Side-chain replacements in a minibinder against a UspA domain protein

The starting design is a 65-residue minibinder with two helices joined by a loop, both lying against a UspA domain-containing protein from Streptosporangiaceae.

Target: MAGRIVVGVDGSPSAAAAVEWAADDAKRRGARLRIVHVREPWTWDYPYRAAPWFRDALPAYWRSVLAATVEWTRRYAPGVEVSAAMVTGAAAERLAGESEDAEELILGSRGLGGFAGAVLGSVGRAVAARSAAPVVVVRRHPPVRYGEIVVGYDGSPAAEAAMGYALREAELRGARVRVLHAWSSPPFSPYATATAGGLAEALGEVTREVRLRVAVWRERFEGVQVGERAVRGHPVPVLARASRRADIVVVGSGPHGDELGAGGIGPVRHGVLRRAHCPVAIVPSPH

Starting design: MLTEEEKIEAEKEFLRELKKEVIEQIEELKNDKSETKFTKVYNSLTRFNLRKFLKKIDDRLEELS

Here is the predicted structure of the unmutated complex.
Amino acid sequence: MAGRIVVGVDGSPSAAAAVEWAADDAKRRGARLRIVHVREPWTWDYPYRAAPWFRDALPAYWRSVLAATVEWTRRYAPGVEVSAAMVTGAAAERLAGESEDAEELILGSRGLGGFAGAVLGSVGRAVAARSAAPVVVVRRHPPVRYGEIVVGYDGSPAAEAAMGYALREAELRGARVRVLHAWSSPPFSPYATATAGGLAEALGEVTREVRLRVAVWRERFEGVQVGERAVRGHPVPVLARASRRADIVVVGSGPHGDELGAGGIGPVRHGVLRRAHCPVAIVPSPH
Amino acid sequence: MLTEEEKIEAEKEFLRELKKEVIEQIEELKNDKSETKFTKVYNSLTRFNLRKFLKKIDDRLEELS
């Protein structure tokens, strides 16, 4: 059965970029594309807000938008099977539910929406925290194809999943992969304590460890050019700088437990989502 | 319990707020600095549907007047 890519839309400019991204990716993967709009229920605190006219007109509006989007997307990518759905419920929960049988979920970053439901940018963090599939957040379609995918790597199981995603994407795109391990002493990293010896020795050990892990991946993806680099610095600025010349930045979704972060995806993922200059893929950890 | 006049005014107030949001979305899509053919067409289609929806809002406001 062909795989499925899901893209969430809210009528914003970033939704347009997300649909284009998803259509291109569906073509590369030979996957089906499902375009989803989530209607959040109106509050019933105001009986006058339940006016019959509005209950009919708003769904009719979205049916028209989705139909036009499907028709245009089919013309844009004629080999891709495209469908659309309008579902009702809490946006993060419904979109995460869509991810259960999807190869990936694509979302725009943020629109001005209000009458159409939740702002998808804030929903994207909540979805990434819940999603069974990789979540790609797209703010705008990149103006240039760089031919490079950047992976943030910290040795965790989530980082291994991120490596797998990035290498599969690179293979499909004919892109190279650059693996970045940001080695730093942030206030919340007890592993920043250097061993005896100089900074150069500690960086050398980290570089060797990353190289060993990457070598395993190279054997599985012989046609993909992979480079690795341990960089001193906080992960967020390191990945944000790299995003300026990357097609995608890929990070793993770490375990829950972020005491200072937002949305349960951790402060690094949140910071990368906020600061990256290209689409960001957040890849869930395996069980 | 709201009178019929109070229900009509409440709906008109809601529709005016909705109209503001639709206009803001039309402007946001118009100001998108999209560089691709896909997103230009997508945004144009969306603005067209938003303008149709805006007309329905205006017609309803007039009906309630």
């Amino acid at each position: 059965m062909a795989g499925r890519i899901v893209v969430g839309v809210d009528g914003s400019p970033s939704a347009a970029a997300a649909v284009e991204w998803a259509a291109d990716d569906a073509k590369r993967r030979g996957a089906r594309l499902r375009i989803v709009h989530v209607r959040e229920p109106w509050t019933w605190d105001y009986p006058y807000r339940a006016a019959p006219w509005f209950r009919d007109a708003l769904p009719a509006y979205w049916r028209s938008v989705l139909a036009a989007t499907v028709e245009w997307t089919r013309r844009y990518a004629p080999g891709v099977e495209v469908s659309a759905a309008m579902v009702t419920g809490a946006a993060a929960e419904r979109l995460a539910g869509e991810s259960e049988d999807a190869e990936e979920l694509i979302l725009g970053s943020r629109g001005l929406g209000g009458f159409a439901g939740a702002v998808l940018g804030s929903v994207g963090r909540a979805v990434a925290a819940r999603s069974a599939a990789p979540v790609v957040v797209v703010r705008r379609h990149p103006p240039v194809r760089y031919g490079e995918i950047v992976v943030g790597y910290d040795g965790s199981p989530a980082a291994e999943a991120a490596m797998g995603y990035a290498l599969r994407e690179a293979e499909l795109r004919g892109a190279r992969v650059r693996v970045l391990h940001a080695w730093s002493s942030p206030p919340f990293s007890p592993y920043a304590t250097a061993t005896a010896g100089g900074l150069a020795e500690a960086l050398g050990e980290v570089t060797r460890e990353v190289r060993l892990r990457v070598a395993v991946w190279r054997e599985r993806f012989e046609g993909v050019q992979v480079g690795e680099r341990a960089v001193r610095g906080h992960p967020v600025p390191v990945l944000a700088r790299a995003s300026r010349r990357a097609d995608i930045v890929v990070v793993g979704s770490g375990p829950h437990g972020d005491e200072l972060g937002a949305g349960g995806i951790g402060p690094v993922r949140h910071g990368v989502l906020r600061r990256a200059h290209c689409p960001v893929a957040i890849v869930p950890s395996p069980h | 319990m709201l009178t019929e006049e109070e229900k009509i005014e409440a709906e008109k107030e809601f529709l005016r707020e909705l109209k503001k949001e639709v206009i803001e979305q039309i402007e946001e899509l118009k100001n998108d600095k999209s560089e691709t053919k896909f997103t230009k067409v997508y945004n144009s289609l969306t603005r067209f549907n938003l303008r149709k929806f805006l007309k329905k809002i205006d017609d309803r406001l007039e009906e309630l007047s």

The binder's first helix runs past target W53, F54, F115 and P13, while its second follows the target's helical surface from W72 through Y61 to W53. All structures and changes in binding here come from computer modelling, with no laboratory measurement. Replacements are always in the binder, and each mutant is made from and compared with the template, the best design so far.

What does Y42D do in the second helix?

Prediction: The mutant ranks far lower. Binder Y42 rests against target A16, V19 and T69, whereas the aspartate mutant cannot be placed reliably on the target. A short, charged side chain probably cannot stand in for a ring on this largely nonpolar patch.

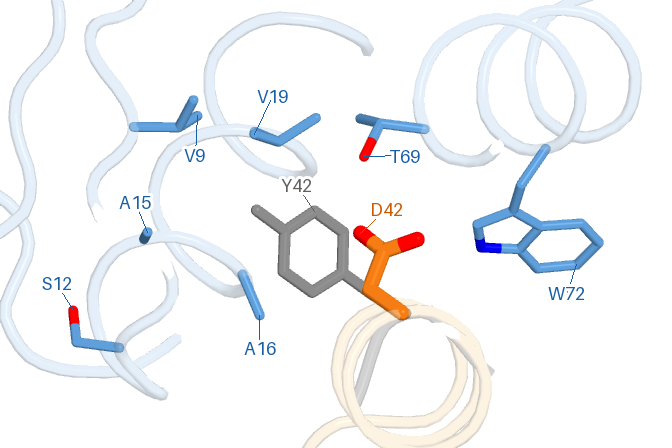
Y42D laid onto the template's pose near target A16, V19 and T69, with the old side chain gray, the new one orange and target residues blue. Here and below, any dashes link polar atoms that lie close in one sampled model; the description keeps to bonds found in a majority of the models.

How does F53E fare, further along that helix?

Prediction: The modelled interaction gets much weaker. Binder F53 sits among target A57, L58, Y61 and F115, and with glutamate the binding position becomes uncertain. Burying a charge among these hydrophobic residues is likely to be costly.

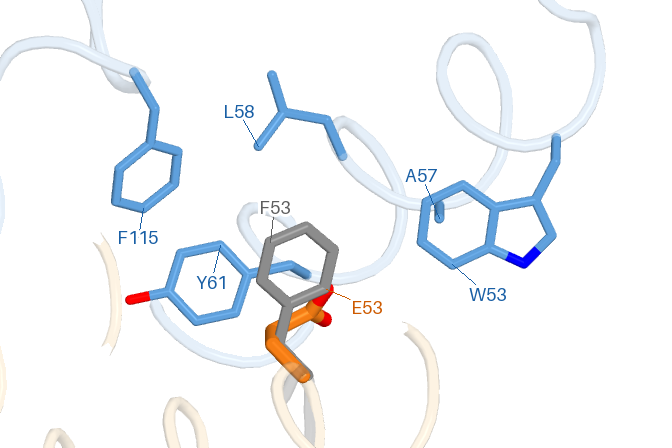
F53E laid onto the template's pose beside target A57, L58, Y61 and F115.

What follows from L2I/F14V/E24L?

Prediction: The ranking holds about level. Binder F14 meets target W42, R49 and F54, while the smaller valine keeps F54 and touches Y48. Position 2 loses only a glancing contact, and position 24 has no lasting partner either way. The ring at 14 appears dispensable in this combination.

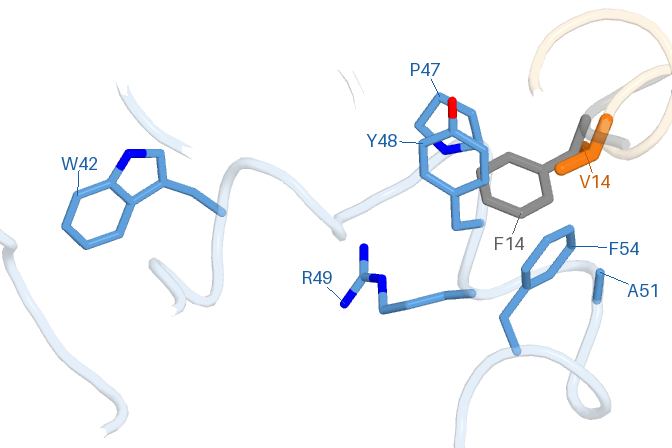
F14V with target W42, Y48, R49 and F54.

Does K37Q, early in the second helix, matter?

Prediction: Expected binding is essentially unchanged. Lysine and glutamine both merely graze target W72, so the charge here seems to contribute little.

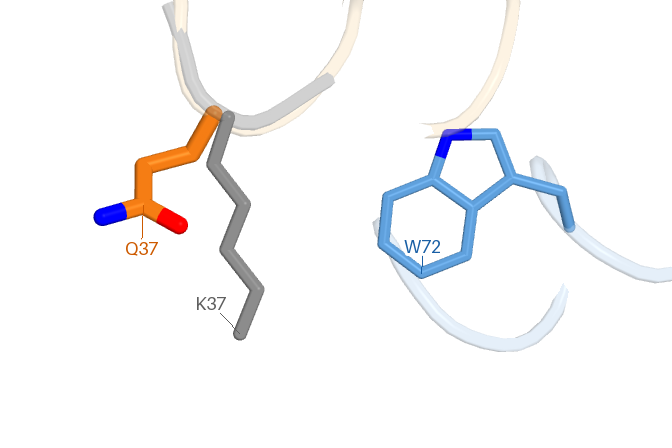
K37Q next to target W72.

What is the effect of I57Y, late in the second helix?

Prediction: The mutant is expected to be a much weaker binder. Binder I57 leans on target W53, and tyrosine reaches F54 as well. Binder Q25 and N49 gain hydrogen bonds, but L18 and E21 lose their contacts with target F115. The bulky ring may unsettle the way the two helices sit.

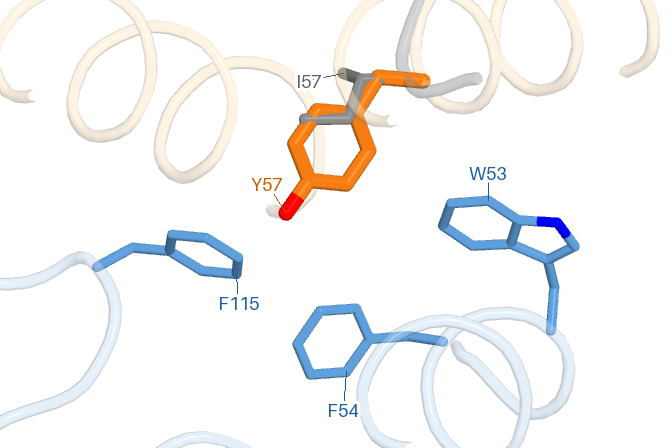
I57Y beside target W53 and F54.

Where does N49R/F53V/R60S rank?

Prediction: It ranks far lower. Binder R49 keeps the asparagine's neighbours and adds a hydrogen bond to target S64, while position 60 trades packing against target W53 for a hydrogen bond. V53 touches target W53 and Y61 but loses A57, L58 and F115. Underfilling that pocket is a plausible cause, though no replacement is isolated.

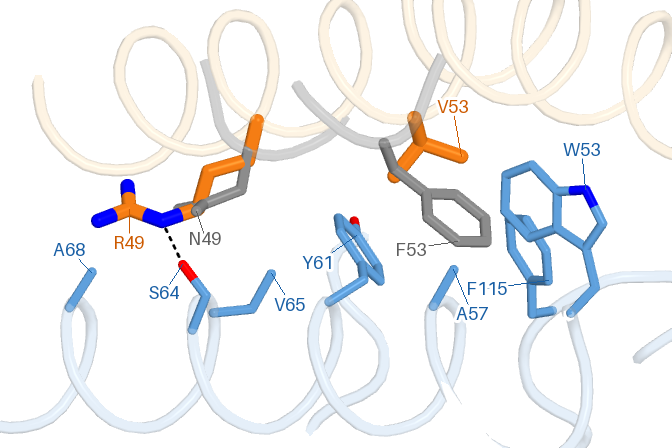
N49R and F53V among target W53, A57, Y61, S64, V65 and F115.

What happens with N49H alone?

Prediction: The modelled interaction gets stronger, and this mutant becomes the template. Like asparagine, binder H49 lies against target Y61, S64 and V65, and it also hydrogen-bonds to S64. A compact polar ring seems suited to a site that mixes a hydroxyl with nonpolar surface. The bond is no guarantee, since the arginine mutant has one too.

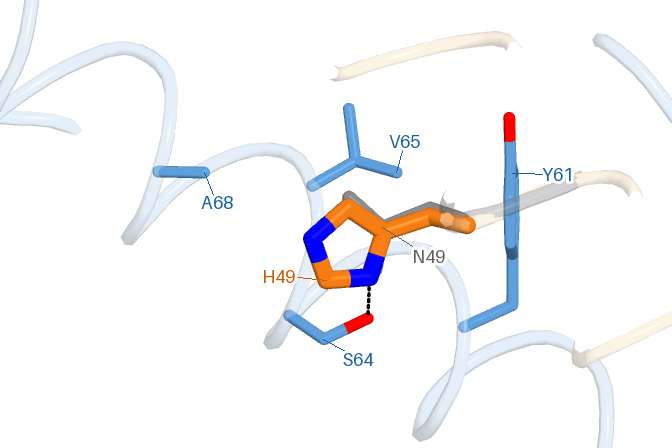
N49H with target Y61, S64 and V65.

How does E28R/H49F/R60M compare?

Prediction: It ranks much lower, so H49 stays. Binder F49 adds contact with target A68 but cannot hydrogen-bond to S64. In the first helix, E28 has a salt bridge to target R110 in this template, which R28 gives up, only brushing P13 and its surroundings. M60 still meets target W53. Either lost polar contact could contribute.

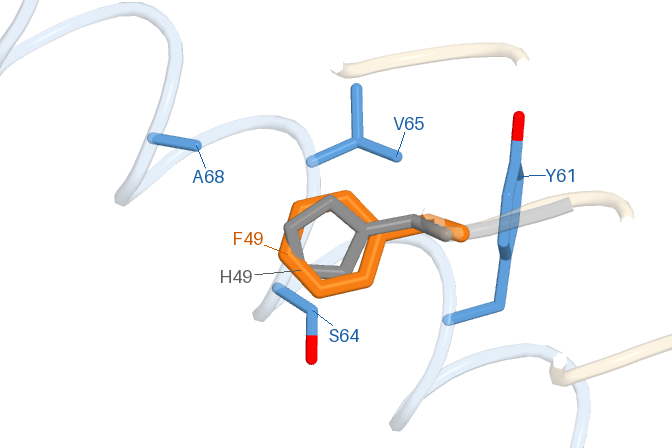
H49F with target Y61, S64, V65 and A68.

What comes of E21R/E28S/L50F?

Prediction: A weaker binder is expected. R21 loses the glutamate's light contact around target F115, and S28 keeps target P13 but drops the R110 salt bridge. In the second helix, F50 retains target Y61 while exchanging F115 for G11. These losses may add up, but their shares cannot be separated.

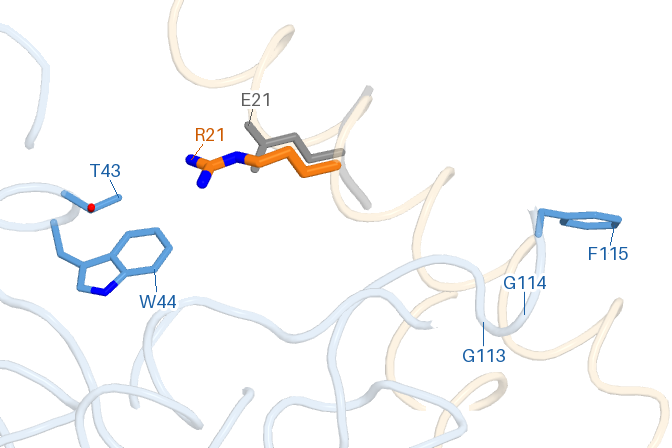
E21R near target W44, G114 and F115.

What does E11M/F53M/K56E do?

Prediction: The modelled interaction weakens sharply. Binder M11 extends from target A50 to A51 and F54, and E56 sits more firmly against target W53 than lysine does. M53, however, keeps only target L58 and Y61, losing A57 and F115. Although other replacements accompany it, this again suggests that the pocket prefers phenylalanine's broad ring.

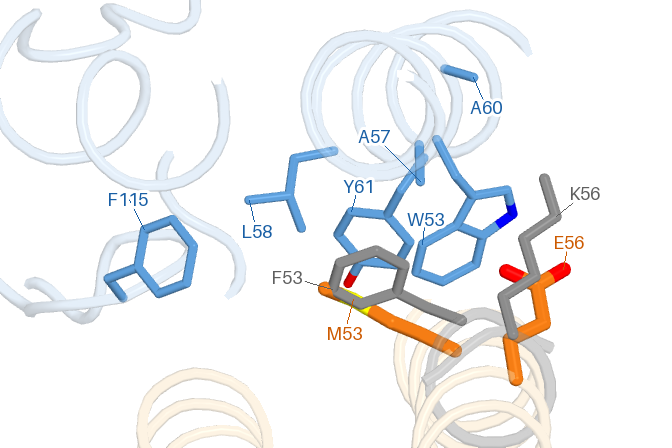
F53M and K56E with target W53, A57, L58, Y61 and F115.

How does L18V/Q25R/D32E fare, in the first helix and loop?

Prediction: It ranks higher and becomes the template, with H49 retained. Binder Q25 hydrogen-bonds to the backbone of target G11, while the longer R25 bonds to the backbones of both D10 and G11 and lies along G11 and S12. V18 keeps target F54 but releases F115, and E32 stays on target P13. Binder Y42 and L45 also gain contact with target W72 and T69, respectively. Arginine suits exposed backbone carbonyls, but the gain belongs to the set as a whole.

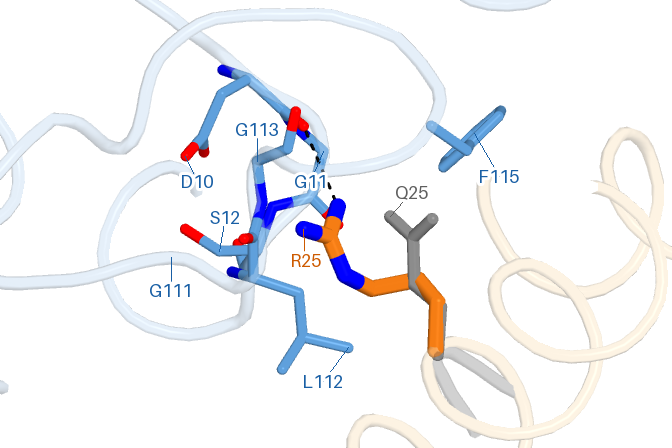
Q25R beside target D10, G11 and S12.

What about V41R, in the second helix?

Prediction: The ranking hardly moves. Arginine keeps the valine's contact with target W72, probably through its nonpolar stem. Its charge comes close to target R75 without an evident penalty.

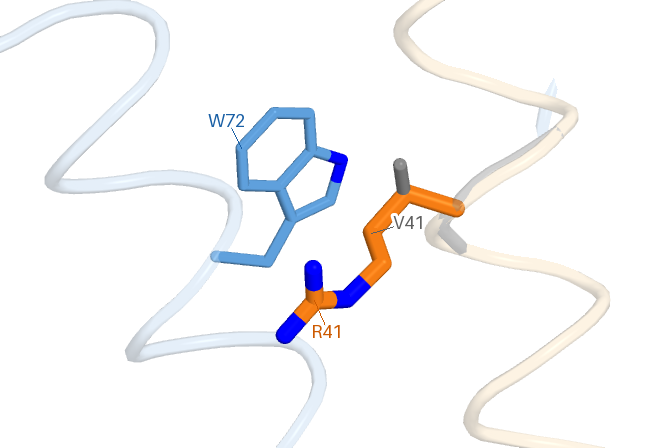
V41R against target W72.

Does reversing a charge with E24K have an effect?

Prediction: The modelled interaction stays about the same. Neither side chain at this first-helix position holds a contact with the target, which probably explains the tolerance.

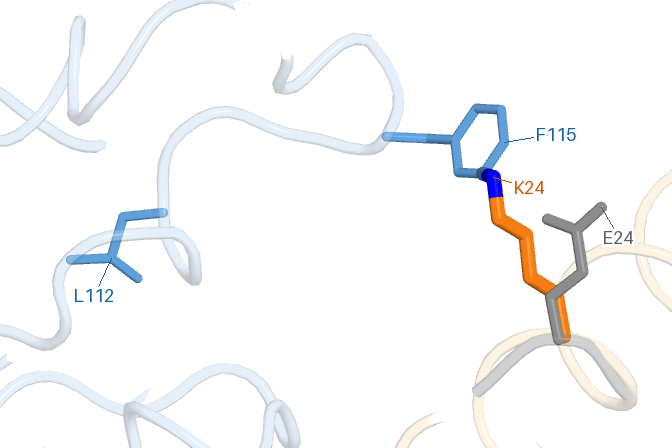
E24K with target L112 and F115.

What is the result of E28I?

Prediction: The mutant ranks alongside the template. Binder E28 touches target P13, with no R110 salt bridge in this template, and isoleucine adds target L112. Meanwhile binder R25 leaves target G11 and S12 and bonds to the G113 backbone, so gains and losses may cancel.

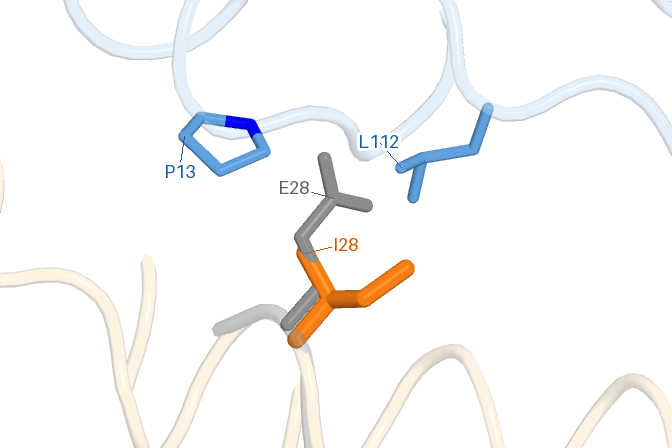
E28I near target P13 and L112.

Where does A10L/E21G/E32Y rank?

Prediction: It is about even with the template. Binder L10 reaches target A50, where alanine has no contact, G21 gives up target F115, and Y32 stays on target P13. In the binder's loop, S34 loses target R140 while E35 forms a salt bridge with it. These peripheral contacts appear exchangeable.

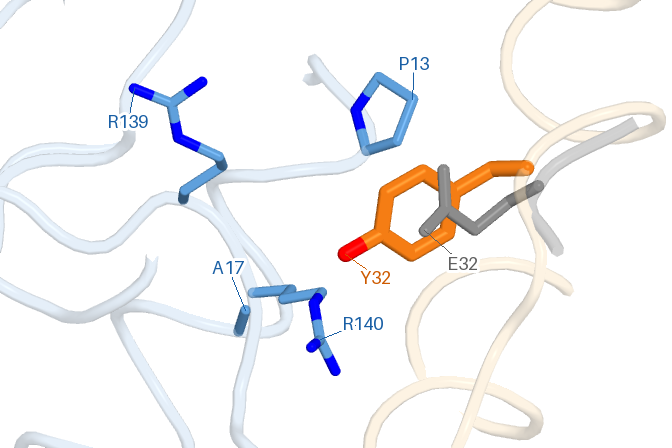
E32Y with target P13 and R140.

What follows from A10F/L29M/N43D?

Prediction: The modelled interaction gets weaker. Binder F10 gains target Y46, P47 and A50, but M29 loses the leucine's hold on target P13 and only skims G11. D43 has even less contact than the asparagine, brushing just target A16, and binder R25 no longer lies along target G11 and S12. Loosening around P13 may outweigh the added contact at the edge.

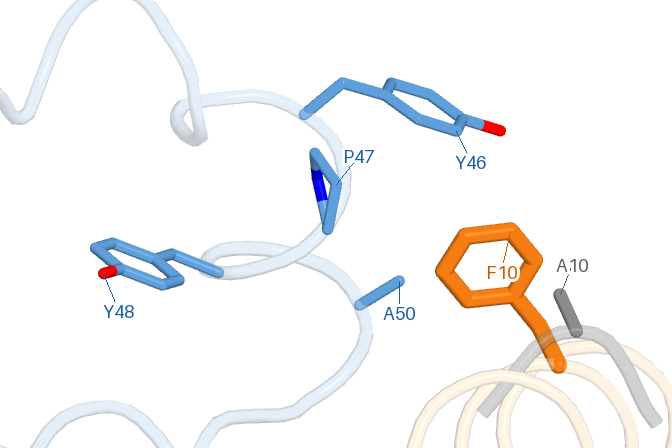
A10F beside target Y46, P47 and A50.

How does E13D/E17R/E21L compare?

Prediction: Expected binding shows no real change. Binder position 13 stays clear of the target, R17 just reaches target P47, and L21 meets target F115 as the glutamate does. That contact apparently needs no negative charge.

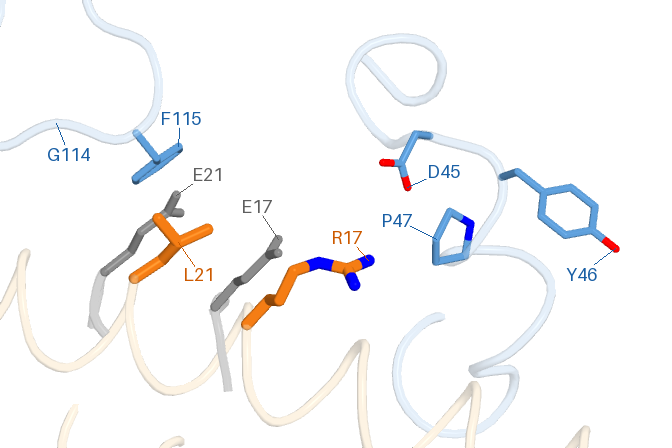
E21L and E17R near target P47 and F115.

The best design overall is N49H/L18V/Q25R/D32E, which ranks far higher than the start and has a confidently modelled interface.

Final design: MLTEEEKIEAEKEFLREVKKEVIERIEELKNEKSETKFTKVYNSLTRFHLRKFLKKIDDRLEELS

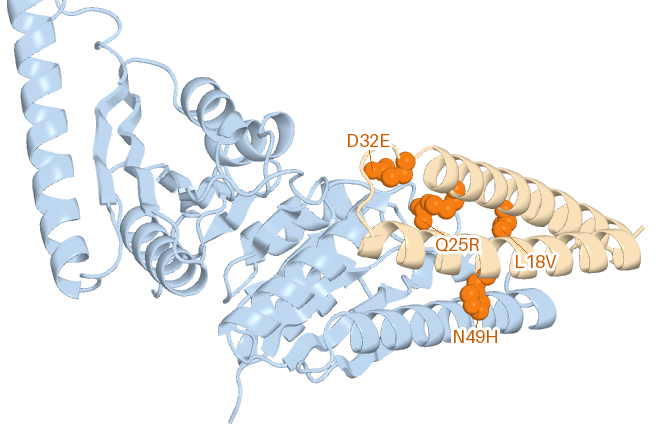
The final complex, with the target pale blue, the binder pale orange and side chains that differ from the start as orange spheres.

Against this target, the predictions favor a hydrophobic second helix anchored by aromatic rings: binder Y42 on target A16, V19, T69 and W72, and binder F53 among target F54, A57, L58, Y61 and F115. Binder F38 also covers target V19, W72 and Y76, though it is never varied. Between the anchors, the predictions favor histidine at 49, which both packs and hydrogen-bonds to target S64, and at 57 they prefer isoleucine to tyrosine beside target W53.

In the first helix and loop, they favor V18, R25 and E32 as a set, with the arginine reaching the backbone of target D10 and G11. Keeping binder L29 on target P13 also looks prudent. Binder positions 24, 37 and 41 accept the changes of charge tried, and 28 accepts isoleucine.

The predictions argue against acidic residues at 42 and 53, a bulky ring at 57 and, less directly, smaller side chains at 53 or phenylalanine at 49. Extra contacts at the edge bring no evident predicted gain, so preserving the fit of the central side chains comes first.